# Fitting a nanobody to a Stenotrophomonas N-acetyltransferase

How does a protein grip a surface where acidic, basic and nonpolar side chains lie close together? Polar groups give up water when they are covered and need new partners, while nonpolar groups need a matching shape. That is the problem posed by a site near the C-terminus of an N-acetyltransferase from Stenotrophomonas.

Target sequence: MASVTPPGLAYEVEHDEVRHRFQARVRGHLALLDYQIQTRNRRKRMVITHTEVPEAIGGRGIAGELTRVALRYAREQKLKVVPACAYAEAFMQRHAEYDDLLAG

Starting nanobody: QVQLVESGGGLVQAGGSLRLSCAASGFTGTIYSMAWFRRAPGKEREFVAAIRWGSGDTFYTDSVKGRFTISRDHAKNTVSLQMNSLRPEDTAVYYCAAIIVSSSTGGGTAYWGQGTRVTVSA

Predicted complex (target, then binder):
């Protein structure tokens, strides 16, 4: 997929691989998802550590889209995922299509 | 060794129904969830439905909601997918998946069946 812009939304998700961050700038505000890459038992995993959407742009599905983009990236990179923040944990509980990515 | 045995595929006219089944055997550990995915020719595998084994919570991709029903049978370690109001775009090879949690590795391992073909003619 060449674009990660969700249908019907007027923003793009950027992936800062150096800072390990997915981000979206919406109406001048920055929403973000931070992760770490860790090695456990000789396997790399994406640990999603923080999700933040400013209240001024909340309620627009931005955190969910950041998480979907992050999980798609993890699948493409063959990484298991640790949802280590409250949003990511709840998201993966609600979306069993990503159960194959869960790290133990 | 872990085996997932799918059945129930076939050819059906649009508007018809099929019921897929998949039985899991030969595993150690516990089933966390079972799911159905599908792959149409030339397309990537996509999620169809899942059921969490302990809670019974069900999950569906939007295009099948209201038409497909996933269910489980604990005693037989079997997941089923009742597919109603089938459409030509449902044509695909349907794969059963089981996410099985093992105490030795800490985390789930996904196992896949060989697939069962569903063809929906216009």
């Amino acid at each position: 997929m060449a674009s990660v812009t969700p249908p019907g939304l007027a923003y793009e998700v950027e992936h800062d691989e150096v800072r390990h961050r997915f981000q979206a700038r919406v109406r001048g505000h920055l929403a973000l998802l931070d992760y770490q890459i860790q090695t456990r038992n000789r396997r790399k995993r994406m640990v999603i550590t923080h999700t933040e959407v400013p209240e001024a742009i909340g309620g627009r599905g931005i955190a969910g889209e950041l998480t979907r983009v992050a999980l798609r990236y993890a699948r493409e990179q063959k990484l298991k995922v640790v949802p280590a923040c409250a949003y990511a944990e709840a998201f993966m509980q609600r979306h069993a299509e990503y159960d194959d990515l869960l790290a133990g | 060794q872990v085996q997932l045995v799918e059945s129930g595929g076939g050819l059906v006219q649009a508007g018809g129904s099929l019921r897929l089944s998949c039985a899991a055997s030969g595993f150690t550990g516990t089933i966390y969830s079972m799911a159905w995915f599908r792959r149409a020719p030339g397309k990537e595998r996509e999620f169809v439905a899942a059921i969490r084994w302990g809670s019974g919570d069900t999950f569906y991709t939007d295009s099948v909601k209201g038409r497909f029903t996933i269910s489980r049978d604990h005693a037989k370690n079997t997941v089923s997918l009742q597919m109603n109001s089938l459409r030509p775009e449902d044509t695909a090879v349907y794969y059963c998946a089981a996410i099985i949690v093992s105490s030795s590795t800490g985390g789930g391992t996904a196992y896949w069946g060989q697939g069962t073909r569903v063809t929906v003619s216009a």

Residues are numbered sequentially along each chain, not by an antibody scheme, and CDR1 to CDR3 are the nanobody's binding loops. All structures and outcomes here are computed rather than measured, so real binding may differ. Each variant is made from the running best and compared with it.

## 1. Tyr32 to Glu

Q: What follows from changing Tyr32 to Glu in the binder's CDR1?

A: Predicted affinity falls sharply. The tyrosine rests against target Asp99 and Leu102, whereas the variant cannot be placed reliably. Glutamate probably fits poorly because it removes a broad ring and brings negative charge toward an aspartate. The starting design remains the running best.

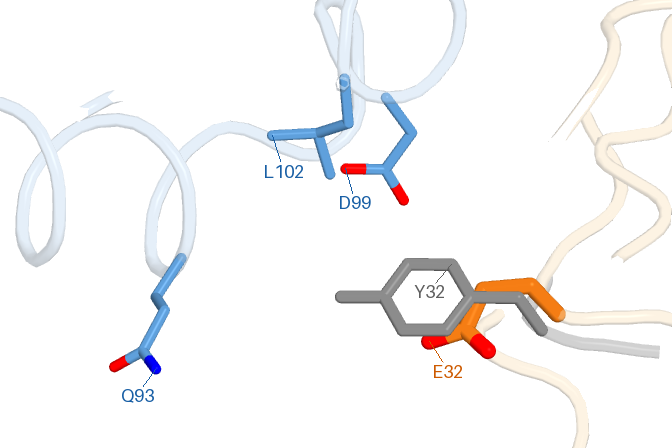
Tyr32 to Glu, with the old side chain gray, the new one orange, and target Gln93, Asp99 and Leu102 blue. In every panel, a dashed line is a polar contact in that particular model; only those that persist from model to model count as bonds in the text.

## 2. Arg52 to Ile

Q: How does Arg52 to Ile, in CDR2, fare?

A: It is strongly disfavored by the calculation. Arginine hydrogen-bonds to the backbone of target Met92 and Gln93, lies against Ala96 and Asp99, and forms a salt bridge with that aspartate. With isoleucine no dependable complex emerges, plausibly because its side chain offers no polar bonds. Arg52 stays.

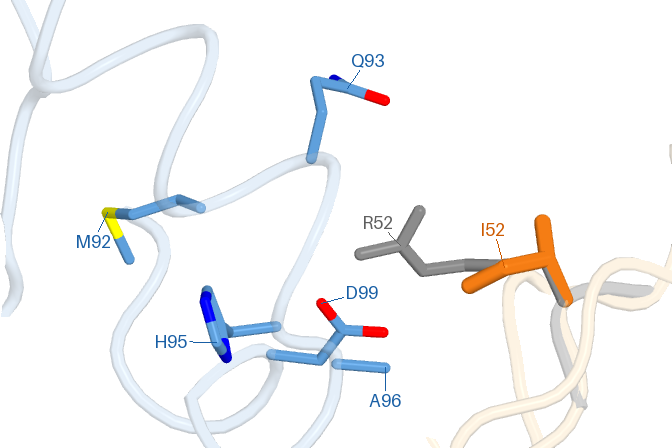
Arg52 to Ile, laid onto the earlier design's pose, with target Met92, Gln93, Ala96 and Asp99.

## 3. Val101 to Arg and Ser102 to Asp

Q: What happens when CDR3 takes both Val101 to Arg and Ser102 to Asp?

A: Predicted affinity rises, and this becomes the running best. Neither original residue touches the target steadily. Now Arg101 just grazes target Gly104, Asp102 has no steady partner, and binder Arg52 loses its packing against target Asp99 while keeping the salt bridge. These contacts do not explain the gain, and this variant alone cannot assign the credit.

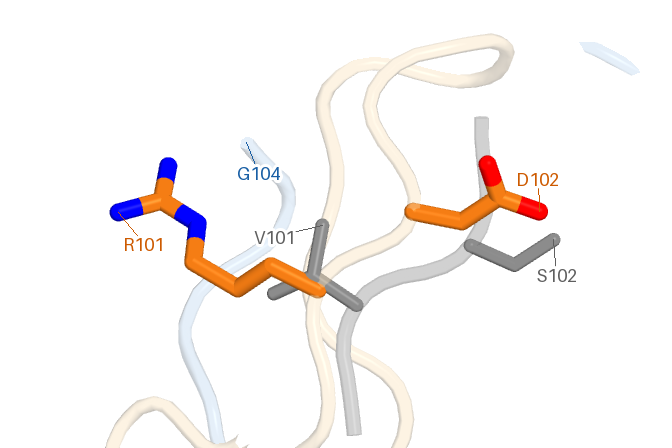
Val101 to Arg and Ser102 to Asp, with target Gly104.

## 4. Asp102 to Ser and Ser103 to Arg

Q: And Asp102 to Ser together with Ser103 to Arg, in the same loop?

A: The pair is predicted to be harmless, with no clear benefit. Neither position holds a lasting contact before or after, which may be why their charges can change with little net effect. The running best keeps Asp102 and Ser103.

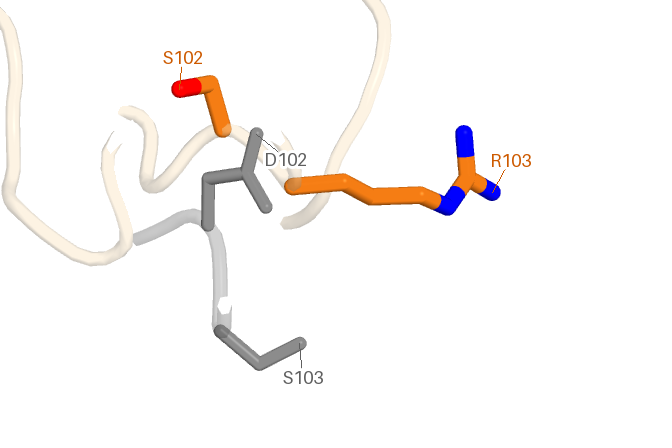
Asp102 to Ser and Ser103 to Arg, with no target residue near enough to draw.

## 5. Ser33 to Tyr and Gly108 to Trp

Q: What comes of two aromatic replacements, Ser33 to Tyr in CDR1 and Gly108 to Trp in CDR3?

A: The predicted effect is strongly negative, and neither is kept. Ser33 hydrogen-bonds to target Asp99, and Gly108 brushes target Leu102. With both rings present, the binder's placement becomes uncertain. Crowding or the loss of the serine's bond could be responsible, but the two replacements cannot be judged separately.

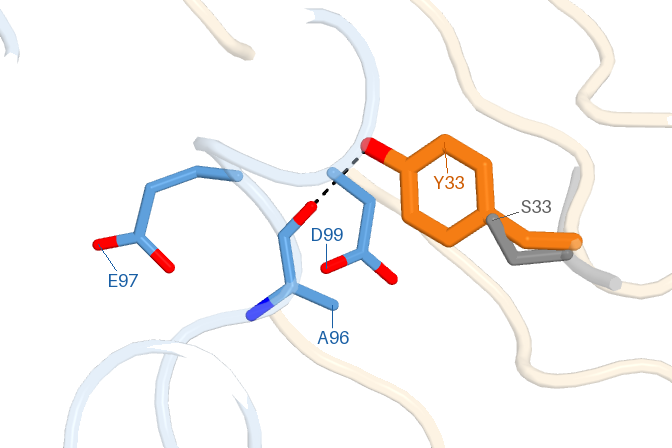
Ser33 to Tyr, with target Ala96, Glu97 and Asp99.

## 6. Arg52 to His

Q: What does Arg52 to His do in CDR2?

A: Predicted affinity stays about level, although the binder sits differently. The arginine's contacts with target Met92, Gln93, Ala96 and Asp99 give way to histidine hydrogen bonds with target Glu89 and the backbone of Pro83. A polar side chain can apparently find other partners, but this does not show that histidine can do arginine's job in the original pose. The running best retains Arg52.

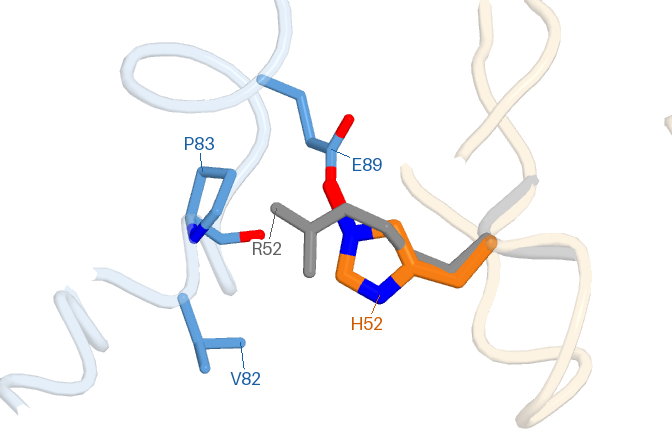
Arg52 to His, with the old binder laid onto the new pose beside target Val82, Pro83 and Glu89.

## 7. Gly107 to Glu

Q: How does the binder respond to Gly107 to Glu in CDR3?

A: The replacement is predicted to improve binding and is carried forward. Glycine only skims target Ala103 and Gly104, while glutamate reaches target Arg43 to make a salt bridge. Binder Arg52 also regains its packing against target Asp99. The benefit may come from a longer polar side chain or from that resettling, and need not depend on the charge itself.

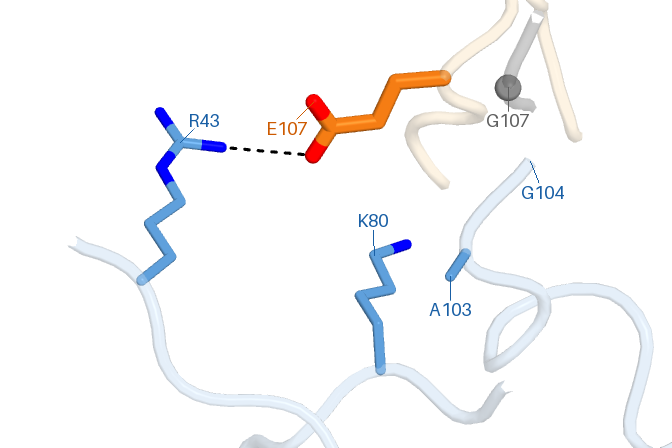
Gly107 to Glu, with target Arg43, Lys80, Ala103 and Gly104.

## 8. Ser33 to Arg

Q: What is the effect of Ser33 to Arg in CDR1?

A: It is predicted to be very harmful, so Ser33 stays. The serine's hydrogen bond to target Asp99 has no identifiable successor, because the variant finds no convincing position. Arginine could complement an aspartate in charge, but it is probably too long for a place that a small hydroxyl group already reaches.

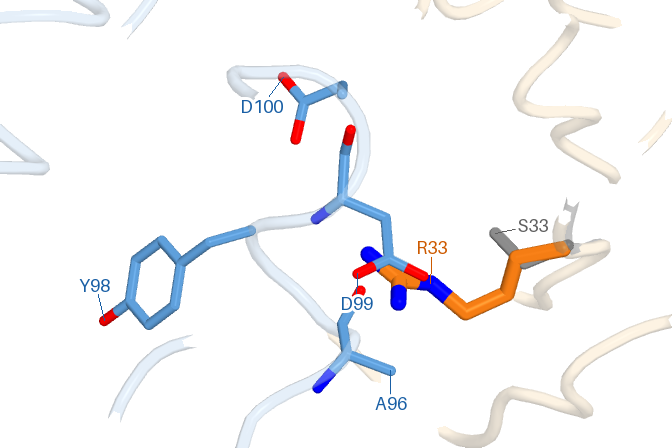
Ser33 to Arg, laid onto the earlier design's pose, with target Ala96, Tyr98, Asp99 and Asp100.

## 9. Arg101 to Val

Q: What if Arg101 to Val restores the starting residue at this CDR3 position?

A: Predicted affinity falls. Arginine lightly touches target Leu102 and Gly104, and valine makes no steady contact. Since binder Asp102 is unchanged, this comparison isolates a contribution from Arg101, which is retained. Its reach or charge may suit the end of the target chain, though such faint contacts are thin evidence.

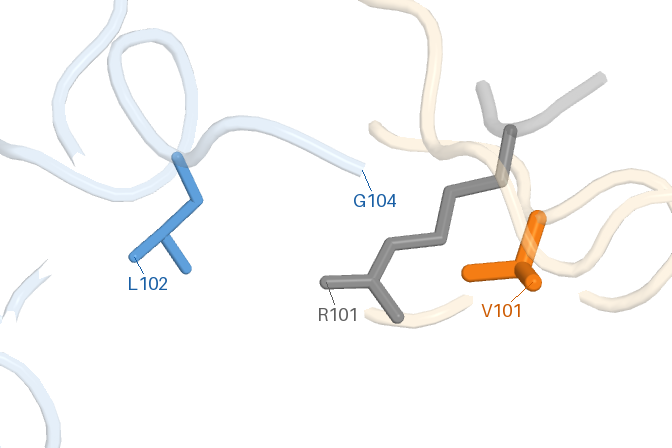
Arg101 to Val, with target Leu102 and Gly104.

## 10. Ile99 to Arg

Q: Near the start of CDR3, how does Ile99 to Arg turn out?

A: It is predicted to impair binding severely and is set aside. Isoleucine lies against target Asp99 and Asp100, but with arginine the modelled complex is unreliable. Acidic neighbors do not guarantee a home for a positive charge, and compact shape seems to matter more here.

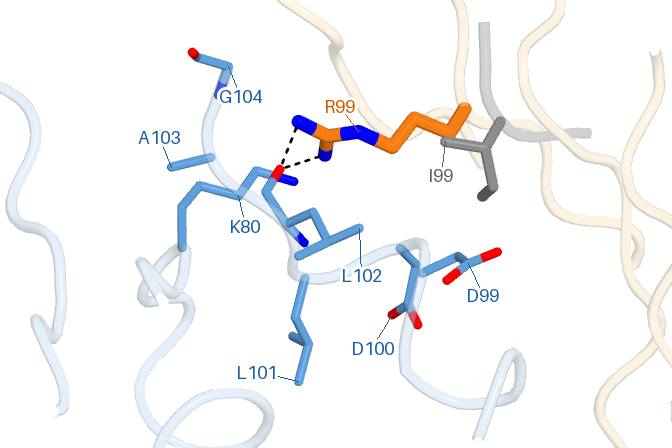
Ile99 to Arg, with target Lys80 and the stretch from Asp99 through Gly104.

## 11. Tyr32 to Glu and Ser33 to Ile

Q: What results from combining Tyr32 to Glu with Ser33 to Ile in CDR1?

A: The calculation strongly disfavors the pair, and the running best stands. The ring that meets target Asp99 and Leu102 and the hydroxyl that bonds to Asp99 are both removed, and no trustworthy arrangement remains. Glu32 is already very damaging alone in the first variant, so this says little about Ile33.

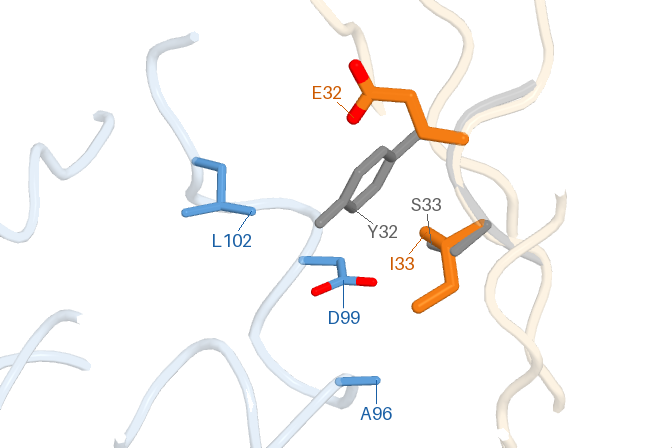
Tyr32 to Glu and Ser33 to Ile, laid onto the earlier design's pose, with target Ala96, Asp99 and Leu102.

## 12. Tyr32 to Leu

Q: How does an uncharged replacement, Tyr32 to Leu, compare with the running best?

A: Predicted affinity falls steeply, so Tyr32 is kept. Leucine does not maintain the tyrosine's contacts with target Asp99 and Leu102, and binder Arg52 stops packing against that aspartate. With both glutamate and leucine disfavored, the likely requirement is the ring's reach and flat surface, which hydrophobicity alone does not supply.

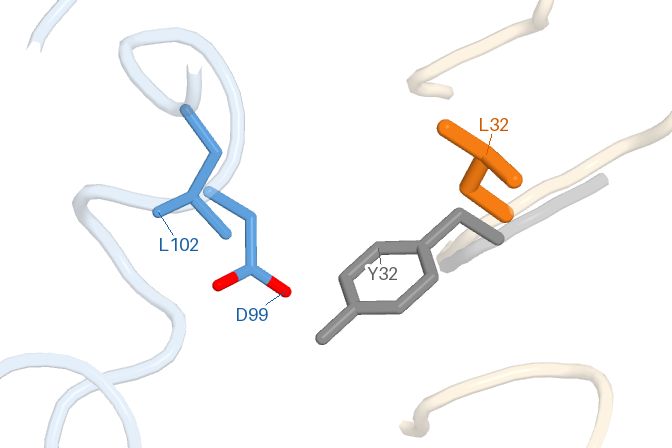
Tyr32 to Leu, with target Asp99 and Leu102.

## 13. Gly108 to Leu

Q: What happens with Gly108 to Leu in CDR3?

A: Predicted affinity rises sharply, giving a new running best. Leucine keeps the backbone hydrogen bond that glycine makes to target Lys80, nestles against target Leu102 and Gly104, and adds a backbone-to-backbone bond with Ala103. Elsewhere, binder Glu107 gains a salt bridge with target Arg40, and framework Trp112 meets target Asp100. Leucine probably both covers nonpolar surface and steadies a flexible loop, helping its neighbors engage.

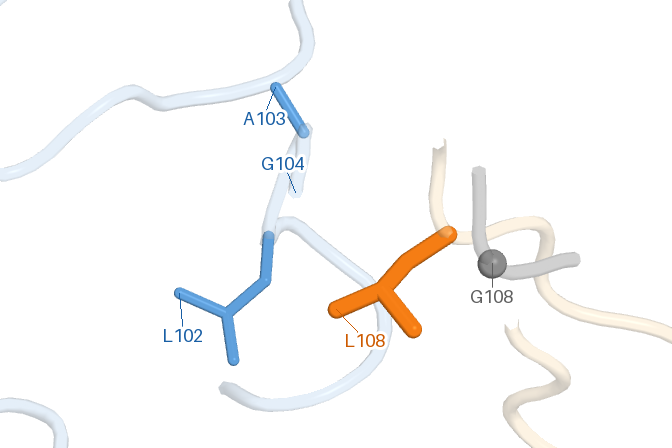
Gly108 to Leu, with target Leu102, Ala103 and Gly104.

## 14. Phe59 to Gln and Ile99 to Tyr

Q: What about Phe59 to Gln in CDR2 alongside Ile99 to Tyr in CDR3?

A: The predicted effect is large and negative, and both are dropped. Gln59 preserves contact with target Arg94 and Ala96 and adds hydrogen bonds to the backbone of Gln93 and Ala96. Tyr99, like isoleucine, lies against target Asp99 and Asp100. However, binder Glu107 loses its bridge to target Arg40, and binder Trp112 leaves target Asp100. The new bonds may not repay this wider disturbance, though neither replacement can be singled out.

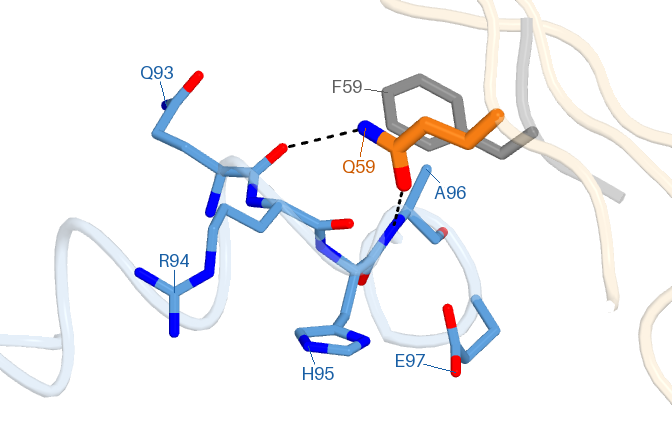
Phe59 to Gln, with target Gln93 through Glu97.

## 15. Phe59 to Leu

Q: How does Phe59 to Leu fare as a lone replacement?

A: It is predicted to be very harmful, and Phe59 remains. Phenylalanine covers target Arg94 and Ala96, whereas leucine touches His95, Ala96 and Glu97. Binder Leu108 also loses its backbone bond to target Lys80. The ring may help seat the whole binder, so that changing it is felt in another loop.

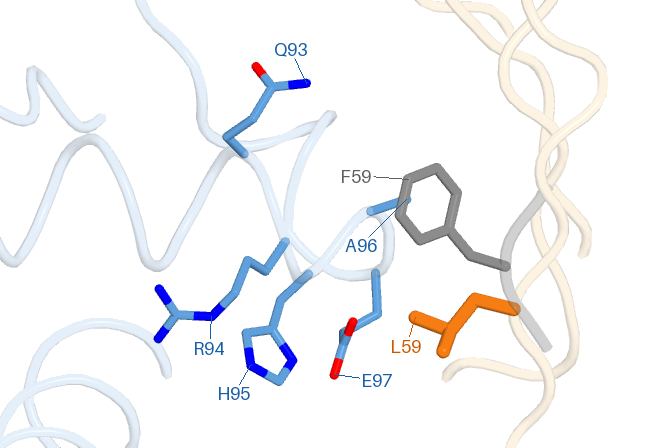
Phe59 to Leu, with target Arg94, His95, Ala96 and Glu97.

## 16. Glu107 to Gln

Q: What does removing a CDR3 charge through Glu107 to Gln do?

A: Predicted affinity is essentially unchanged. Glutamate's salt bridge with target Arg40 and hydrogen bond to Asn41 become glancing contacts with those residues and Ala103. The bridge therefore seems to add little overall, perhaps because pairing charges costs them favorable contact with water. The running best keeps Glu107.

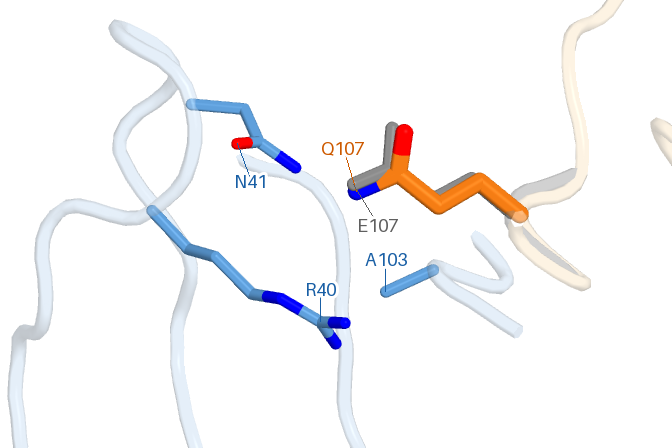
Glu107 to Gln, with target Arg40, Asn41 and Ala103.

## 17. Ser33 to Glu and Thr109 to Arg

Q: What follows from Ser33 to Glu in CDR1 plus Thr109 to Arg in CDR3?

A: Together they are predicted to impair binding greatly, and neither is adopted. Ser33 bonds to target Asp99 and Thr109 only just reaches target Lys80, while the variant has no well-defined placement. Each replacement could bring like charges together, so either or both may be responsible.

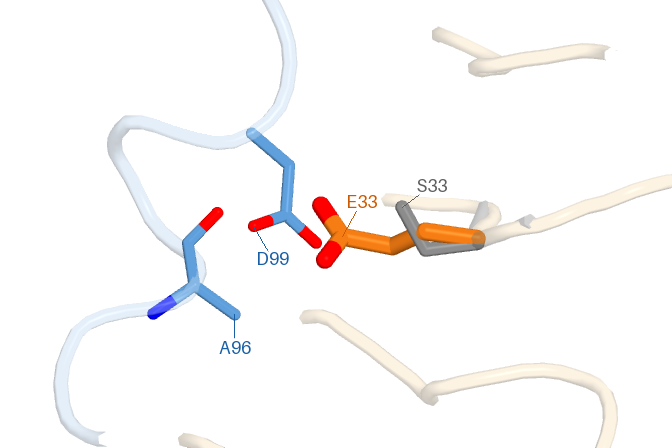
Ser33 to Glu, laid onto the earlier design's pose, with target Ala96 and Asp99.

## 18. Ala110 to His

Q: How does Ala110 to His, in CDR3, affect the design?

A: It is heavily disfavored by the calculation, and Ala110 stays. Alanine touches target Asp100. Histidine presses against target Lys80, Asp100 and Leu102 and hydrogen-bonds to the backbone of the latter two. Yet binder Tyr32 parts from target Asp99, binder Phe59 from target Arg94, and binder Leu108 loses its bond to target Lys80. The larger side chain probably gains its contacts by levering other parts of the interface away.

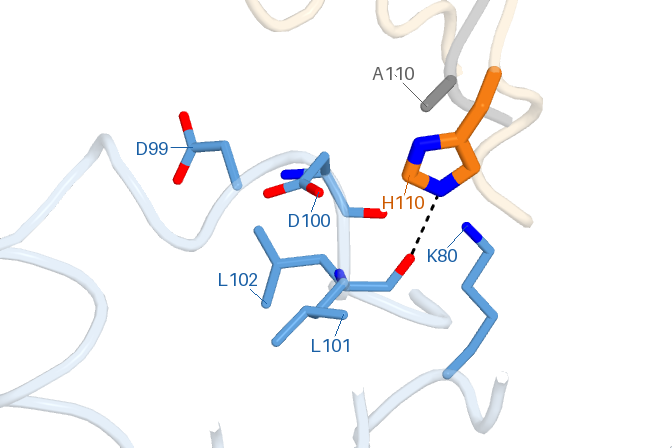
Ala110 to His, with target Lys80, Asp99, Asp100 and Leu102.

## What this target wants from a binder

The best design overall is variant 13, whose predicted affinity is far above that of the start and whose interface is modelled with confidence. It carries Val101 to Arg, Ser102 to Asp, Gly107 to Glu and Gly108 to Leu.

Final nanobody: QVQLVESGGGLVQAGGSLRLSCAASGFTGTIYSMAWFRRAPGKEREFVAAIRWGSGDTFYTDSVKGRFTISRDHAKNTVSLQMNSLRPEDTAVYYCAAIIRDSSTGELTAYWGQGTRVTVSA

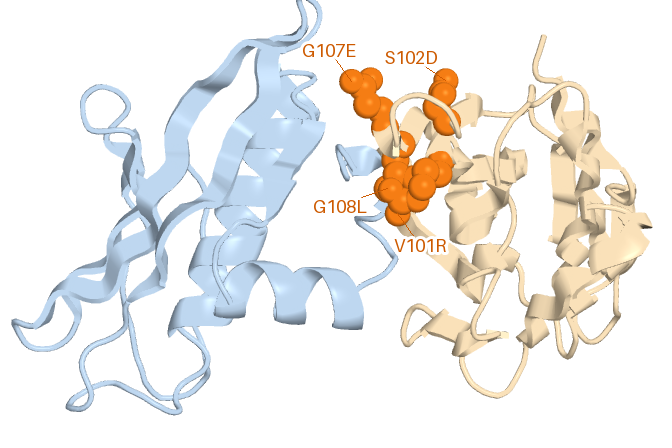
The whole final complex, with the target pale blue, the binder pale orange, and side chains that differ from the start as orange spheres.

The predictions favor a binder that surrounds target Asp99 with an aromatic ring at position 32, a small hydrogen-bonding side chain at 33, a compact hydrophobic one at 99, and arginine at 52, where histidine does about as well but in another pose. Beside this cluster, they favor phenylalanine at binder position 59 against target Arg94 and Ala96. Framework Phe47 and Trp112 also touch the target, though no variant tests them.

Along the target's C-terminal tail, the predictions favor binder Leu108, which combines nonpolar packing with backbone hydrogen bonds, and binder Arg101, which in the final model bonds to the backbone of target Gly104. Binder position 107 accepts glutamate or glutamine, 102 and 103 appear tolerant, and 110 does better with small alanine than with histidine.

They disfavor exchanging the rings at binder positions 32 and 59 for leucine, putting isoleucine at 52, and placing arginine at 33 or 99 despite the nearby acids. Extra hydrogen bonds are not favored when they come with the loss of established contacts elsewhere.